Fitting a minibinder to a Thalassospira acetyltransferase

This site on an acetyltransferase from Thalassospira posed a problem of mixed chemistry. Across its helices and loops, hydrophobic side chains lay among charged ones, many of them acidic. A binder had to cover greasy surface without stranding polar groups away from water. The starting design was a 73-residue minibinder with two helices. All structures and outcomes here were computed from models of the interface, and none was measured.

Target sequence: MAPATPDLTWLDCDFDDLSARHVHSLLKLRQQIFIIEQTCIFPDIDGLDPVCRHVIAYEGDDVLAAARIVAPGIDPDHTAQGDRPAIGRVVTSERLRGQGIGREVMRRAIAACEQQFAGKPIYLNGQLYLRDFYESLGFVQFGAEYDEDGIPHISMERPAG

Starting binder: QHHHHHHFSLEELEKFYKNVMKFYDHIWKLYKRARKRGDDPEEIEALMEILQLLHEMMRILREMMEEAKEEEQ

This is the structural model for those sequences.
Amino acid sequence: MAPATPDLTWLDCDFDDLSARHVHSLLKLRQQIFIIEQTCIFPDIDGLDPVCRHVIAYEGDDVLAAARIVAPGIDPDHTAQGDRPAIGRVVTSERLRGQGIGREVMRRAIAACEQQFAGKPIYLNGQLYLRDFYESLGFVQFGAEYDEDGIPHISMERPAG
Amino acid sequence: QHHHHHHFSLEELEKFYKNVMKFYDHIWKLYKRARKRGDDPEEIEALMEILQLLHEMMRILREMMEEAKEEEQ
């Protein structure tokens, strides 16, 4: 008998259209994954969430997977983004590990970028160890790898289409 | 597992603090609006919980900034 998979509801919308309970759950999930599990000691909150589009998967009030879409021109700290939308803050609850949900989050975030920013490539800044995963979704590395707080990172773009 | 101070400069900590403040200000506006509209009490409570979290993050960042100043002495 296969393990039970939660019945996920998917939503993509601007920040202000998320319920407050989903925002609270989203922040807890990002804190758990980025800070506690990955031991990356950096403030996850960079001030951009309220002006971004968010993809979430949830069950009731619990957000179990998410990604964030940053429009061109609103993130002053990532000049490599250029005139492309960016996908970031990609997280999946440990409850969903091994079920392909991270790929589904990315597919939905890519579709949202294509809908809103037709004809533009999509940018991401990711940890090097995830390069093969992003390549399987059509992303291609550009530029050299660089170190960010002791963790190798790369810039990647997915061509338009 | 014991805490150790990550090597953030005072300038980086000040930027983190400003970023958290920006988010706090946005949630505060949502909270005031929800109160005025008489929104669902559970949604209003969730906004308060987010504000409390952000306030605690700002408190921690202030402590880290004070420690960073002392280390520069």

Each candidate carried one mutation in the binder and was compared with the parent sequence, the best design up to that point.

After Val20→Ile, the binder likely bound as before. Val20, in the first helix, only grazed target Ile45, and the longer isoleucine rested against it. That extra hydrophobic contact apparently counted for little, and valine stayed.

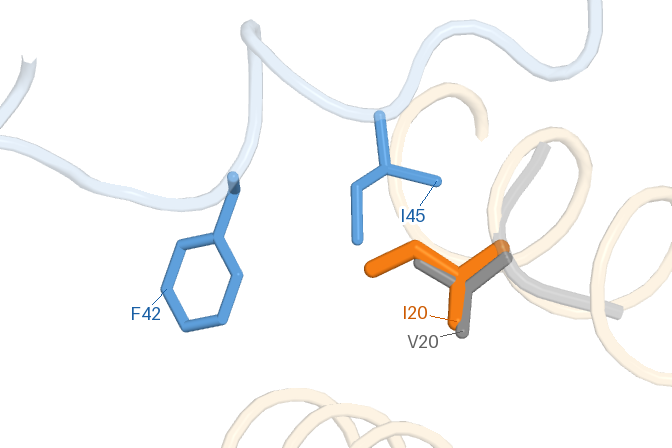
Val20→Ile near target Phe42 and Ile45, with the old side chain in gray, the new one in orange and target residues in blue. Throughout, dashed lines are the polar contacts of just the one model drawn; a bond that most other predictions lack is treated as absent in the text.

The next candidate, Leu47→His, appeared in the model to enhance binding. Both side chains lay against target Ala20 from the second helix. Elsewhere, binder Phe23 gained contact with target Asp49, binder Leu30 with target Asp16, and binder Ile50 with target Ala20. The benefit may have come from this closer seating, since the histidine found no new partner. This became the parent sequence.

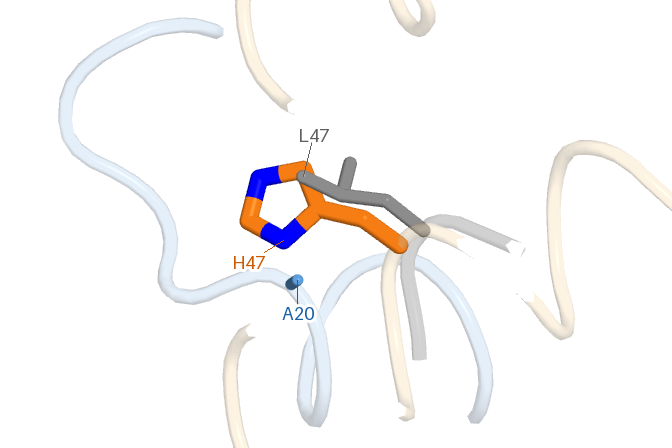
Leu47→His beside target Ala20.

Glu43→Phe was predicted to weaken the interaction greatly. From the second helix, Glu43 had touched target Ser19, Ala20 and Arg21, hydrogen bonding to Ser19 and the Ala20 backbone. Phenylalanine cannot make those bonds, which may explain why the model found no reliable placement for the binder. Glutamate was retained.

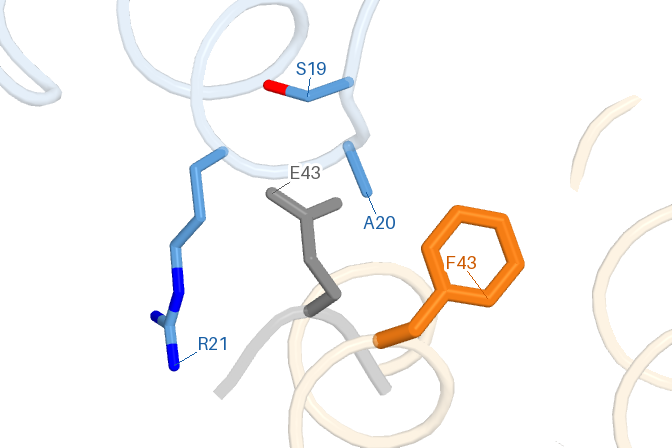
Glu43→Phe with target Ser19, Ala20 and Arg21.

Leu30→Tyr likely made a far poorer binder than the parent sequence. Leu30, in the first helix, lay against target Asp16. Tyrosine hydrogen bonded to that aspartate and reached target Phe15, but binder His26 lost its own bond to Asp16 and its contact with Phe15, and binder Glu42 drew away from target Arg21. The ring seemed to disturb more than it added, and was dropped.

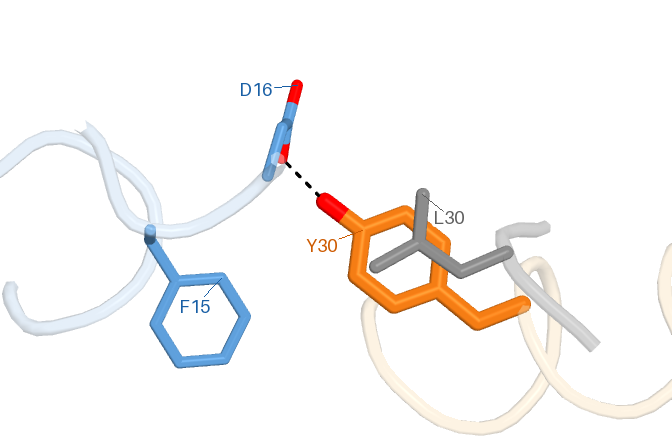
Leu30→Tyr with target Phe15 and Asp16.

After Gln1→Trp, predicted binding was about the same. Neither residue at the tip of the N-terminal tail held a steady contact. The pose shifted, with some contacts gained around target Ile41 and Ile45 and others lost around target Phe42 and Asp49. The parent sequence stood.

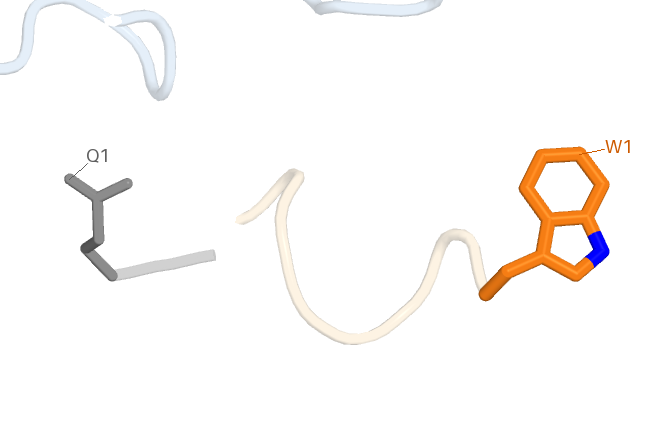
Gln1→Trp, with the old binder laid onto the new pose and no target residue close enough to draw.

Modeling Phe8→Ser suggested that it impaired binding. Phe8, in the tail just before the first helix, brushed target Pro43, whereas serine made no lasting contact. Binder Phe16 and Leu61 left target Phe42 while other contacts formed at target Ile41 and Ile45. Similar exchanges had been harmless in the previous candidate, so the missing ring was the more plausible cause. Phenylalanine stayed.

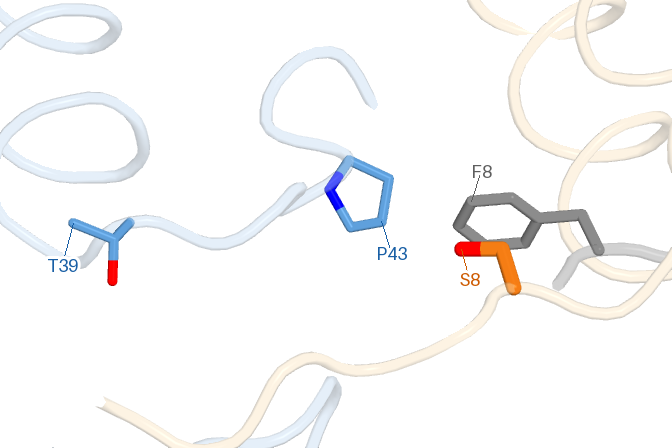
Phe8→Ser near target Thr39 and Pro43.

Ile60→Val was expected to leave the interaction essentially alone. Neither side chain engaged the target steadily from this spot on the second helix, and the small rearrangements around target Ile41, Phe42 and Asp49 had no evident net effect. It was not carried forward.

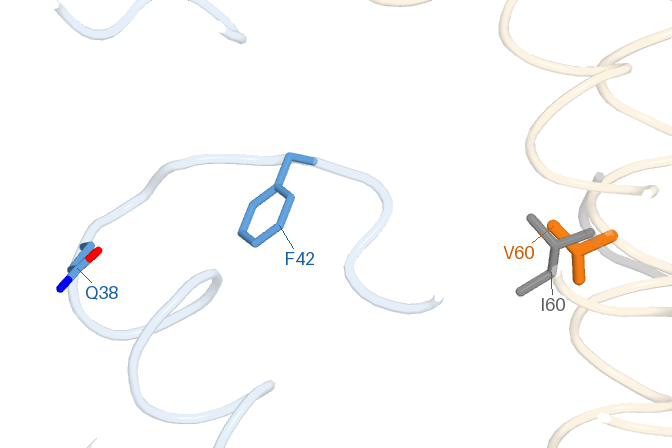
Ile60→Val near target Gln38 and Phe42.

Phe23→His gave what was likely a much poorer binder. From the first helix, Phe23 nestled among target Phe15, Leu27, Ile45, Asp49 and Pro50. Histidine kept most of these neighbors and hydrogen bonded to Asp49, but no longer reached Leu27. One polar bond probably could not repay putting a smaller, more polar ring in a largely hydrophobic patch, and Phe23 remained.

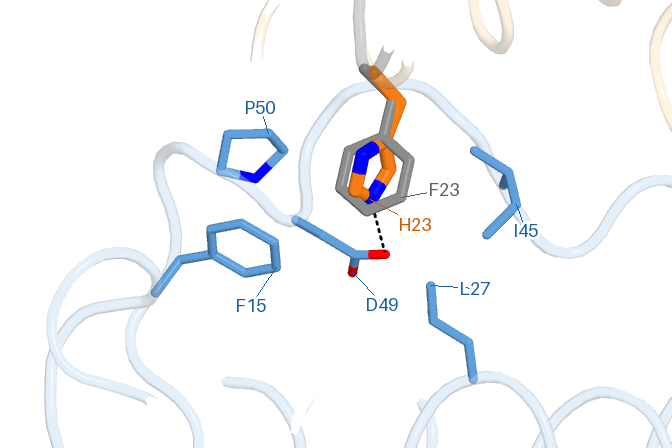
Phe23→His among target Phe15, Leu27, Ile45, Asp49 and Pro50.

After Leu30→Phe, the binder likely bound far more loosely. Leucine had touched target Asp16, but with phenylalanine no trustworthy pose emerged. Taken with the tyrosine result, this suggested that a rigid aromatic ring fitted badly here, with or without a hydroxyl. Leucine was kept.

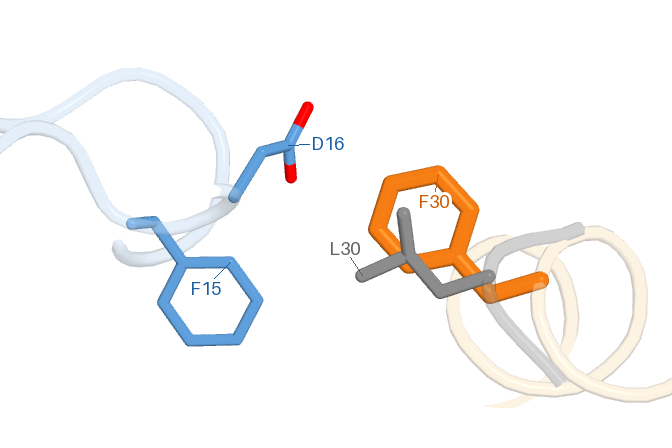
Leu30→Phe with target Phe15 and Asp16.

In the next model, Met57→Glu appeared to improve binding. Met57, in the second helix, had leaned on target Ile45. Glutamate instead met target Cys40 and Ile41 and hydrogen bonded to the backbone of Ile41 and Phe42. Exposed backbone NH groups in a loop are good partners for a carboxylate, even when the side chains there are greasy, and that may account for the gain. The mutation joined His47 in the parent sequence.

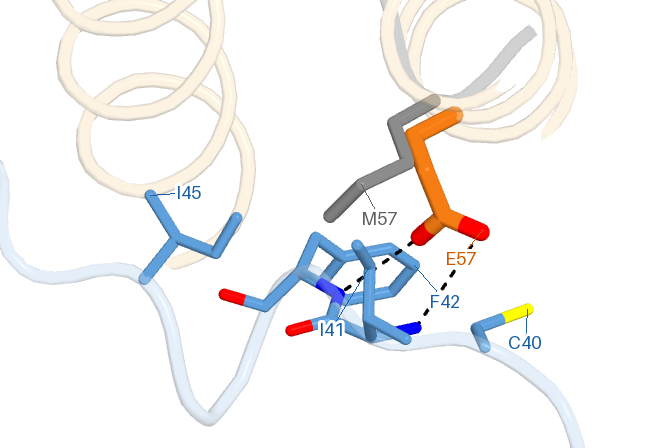
Met57→Glu with target Cys40, Ile41, Phe42 and Ile45.

His4→Tyr was predicted to strengthen the interaction. His4, in the tail, had no steady partner, whereas tyrosine settled against target Pro43, and binder His6 gained contact with target Asp149. Aromatic rings pair well with proline, so the tyrosine may have anchored this loose stretch. It was added to the parent sequence.

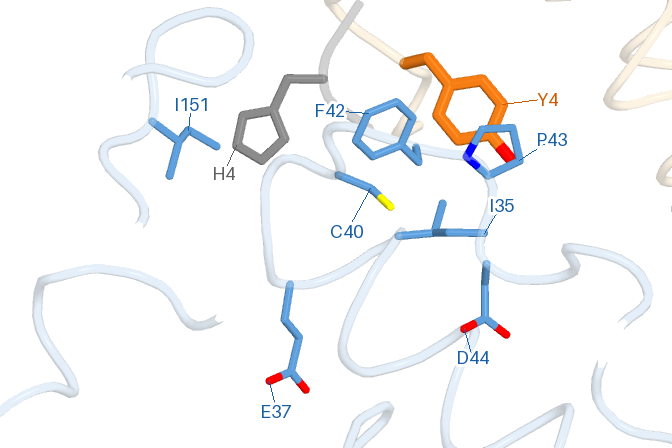
His4→Tyr with target Pro43 and nearby residues including Ile35, Phe42 and Asp44.

Glu43→Ala likely left the binder poorer than its parent. In this parent sequence, Glu43 bonded to the backbone of target Ala20 and formed a salt bridge with target Arg21. Alanine scarcely reached either. Binder Asp40 also lost its bridge to Arg21, and gains along the target loop at Cys40 to Phe42 apparently did not compensate. The mutation was set aside.

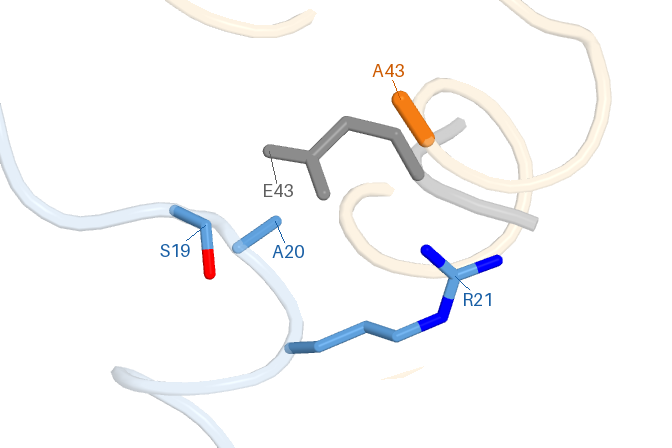
Glu43→Ala with target Ser19, Ala20 and Arg21.

After Glu43→Ser, predicted binding was far looser. Serine also fell short of target Ala20 and Arg21, and binder Glu49 lost its hydrogen bond to target His24. All three substitutions suggested that the position needed glutamate's reach and charge, though the contacts did not clearly explain why serine fared worse than alanine. Glu43 stayed.

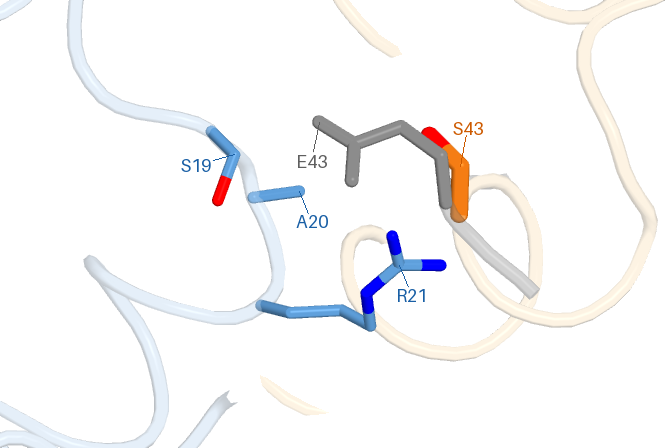
Glu43→Ser with target Ser19, Ala20 and Arg21.

As modeled, His2→Glu appeared to leave binding unaffected. His2, in the tail, touched target Ile35, while glutamate held no steady contact. That peripheral touch seemed dispensable, and the parent sequence was unchanged.

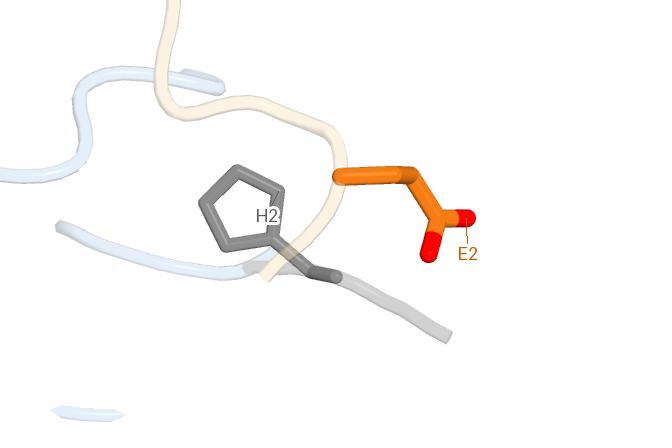
His2→Glu, with the old binder laid onto the new pose and no target residue near enough to show.

Ile50→His was expected to weaken the interaction severely. From the second helix, Ile50 fitted against target Ala20, Val23 and His24. Histidine only skimmed target Val23, His24 and Leu27, and losses elsewhere included the bond from binder Glu49 to target His24. A flat, polar ring probably could not fill the space as a branched aliphatic chain did. It was not adopted.

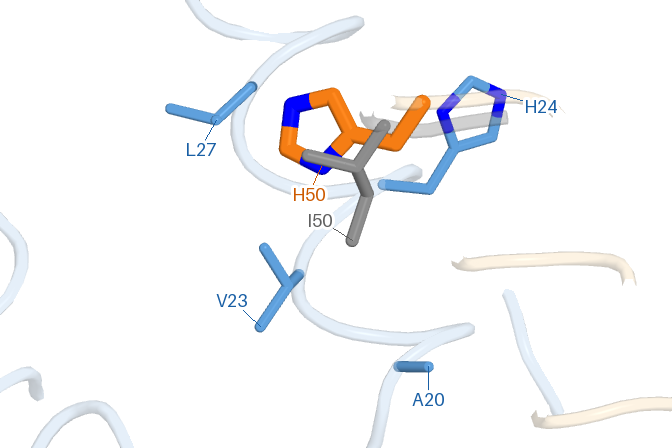
Ile50→His with target Ala20, Val23, His24 and Leu27.

Ala46→Met produced a likely poorer binder than the parent sequence. Ala46, in the second helix, sat against target Ala20 and Arg21. Methionine kept both contacts and extended to target His24, but the hydrogen bond from binder Glu49 to His24 disappeared. The longer chain may have crowded it out, and alanine remained.

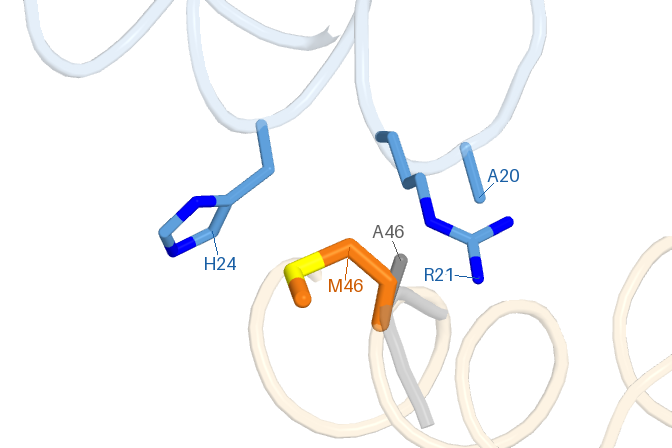
Ala46→Met with target Ala20, Arg21 and His24.

After Ile50→Phe, the binder likely bound much more loosely. Isoleucine's fit against target Ala20, Val23 and His24 gave way to a model with no dependable pose. Since polar and nonpolar rings had both fared badly, shape probably mattered here, beyond hydrophobicity alone. Isoleucine stayed.

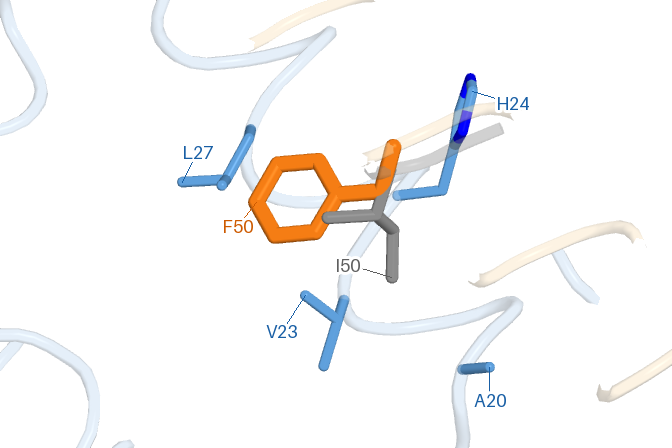
Ile50→Phe with target Ala20, Val23, His24 and Leu27.

The best design overall carried His4→Tyr + Leu47→His + Met57→Glu. It was predicted to bind far better than the start, with a confidently modeled interface.

Final binder: QHHYHHHFSLEELEKFYKNVMKFYDHIWKLYKRARKRGDDPEEIEAHMEILQLLHEEMRILREMMEEAKEEEQ

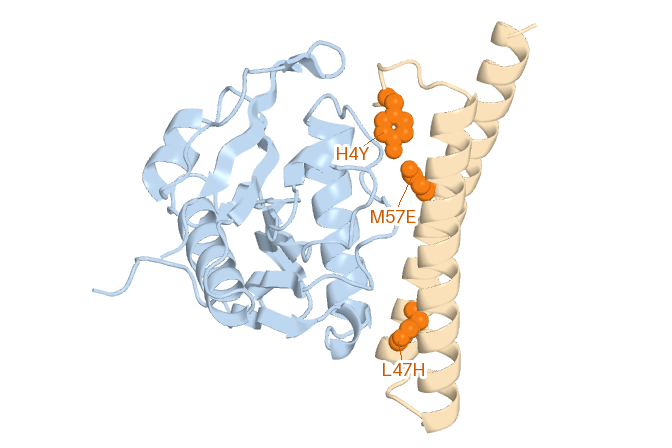
The whole final complex, with the target in pale blue, the binder in pale orange and side chains that differ from the start as orange spheres.

For this target, the predictions favored an interface built on binder Phe23, a nonpolar ring in the patch around target Phe15, Leu27 and Ile45; binder Ile50, a branched aliphatic chain against target Val23 and His24; and binder Glu43, a long acid reaching target Ala20 and Arg21. Around these, they favored a small residue at binder position 46, leucine at 30, histidine at 47, and aromatic rings at 4 and 8 near target Pro43. Glutamate was preferred at 57, although its bonds to the target backbone did not show up in every later model, including the final one. The changes tried at 1, 2, 20 and 60 mattered little. The predictions argued against rings at 30, 43 and 50, short side chains at 43, a polar ring at 23, and added bulk at 46, where, as with tyrosine at 30, a new contact came with the loss of a neighbor's hydrogen bond.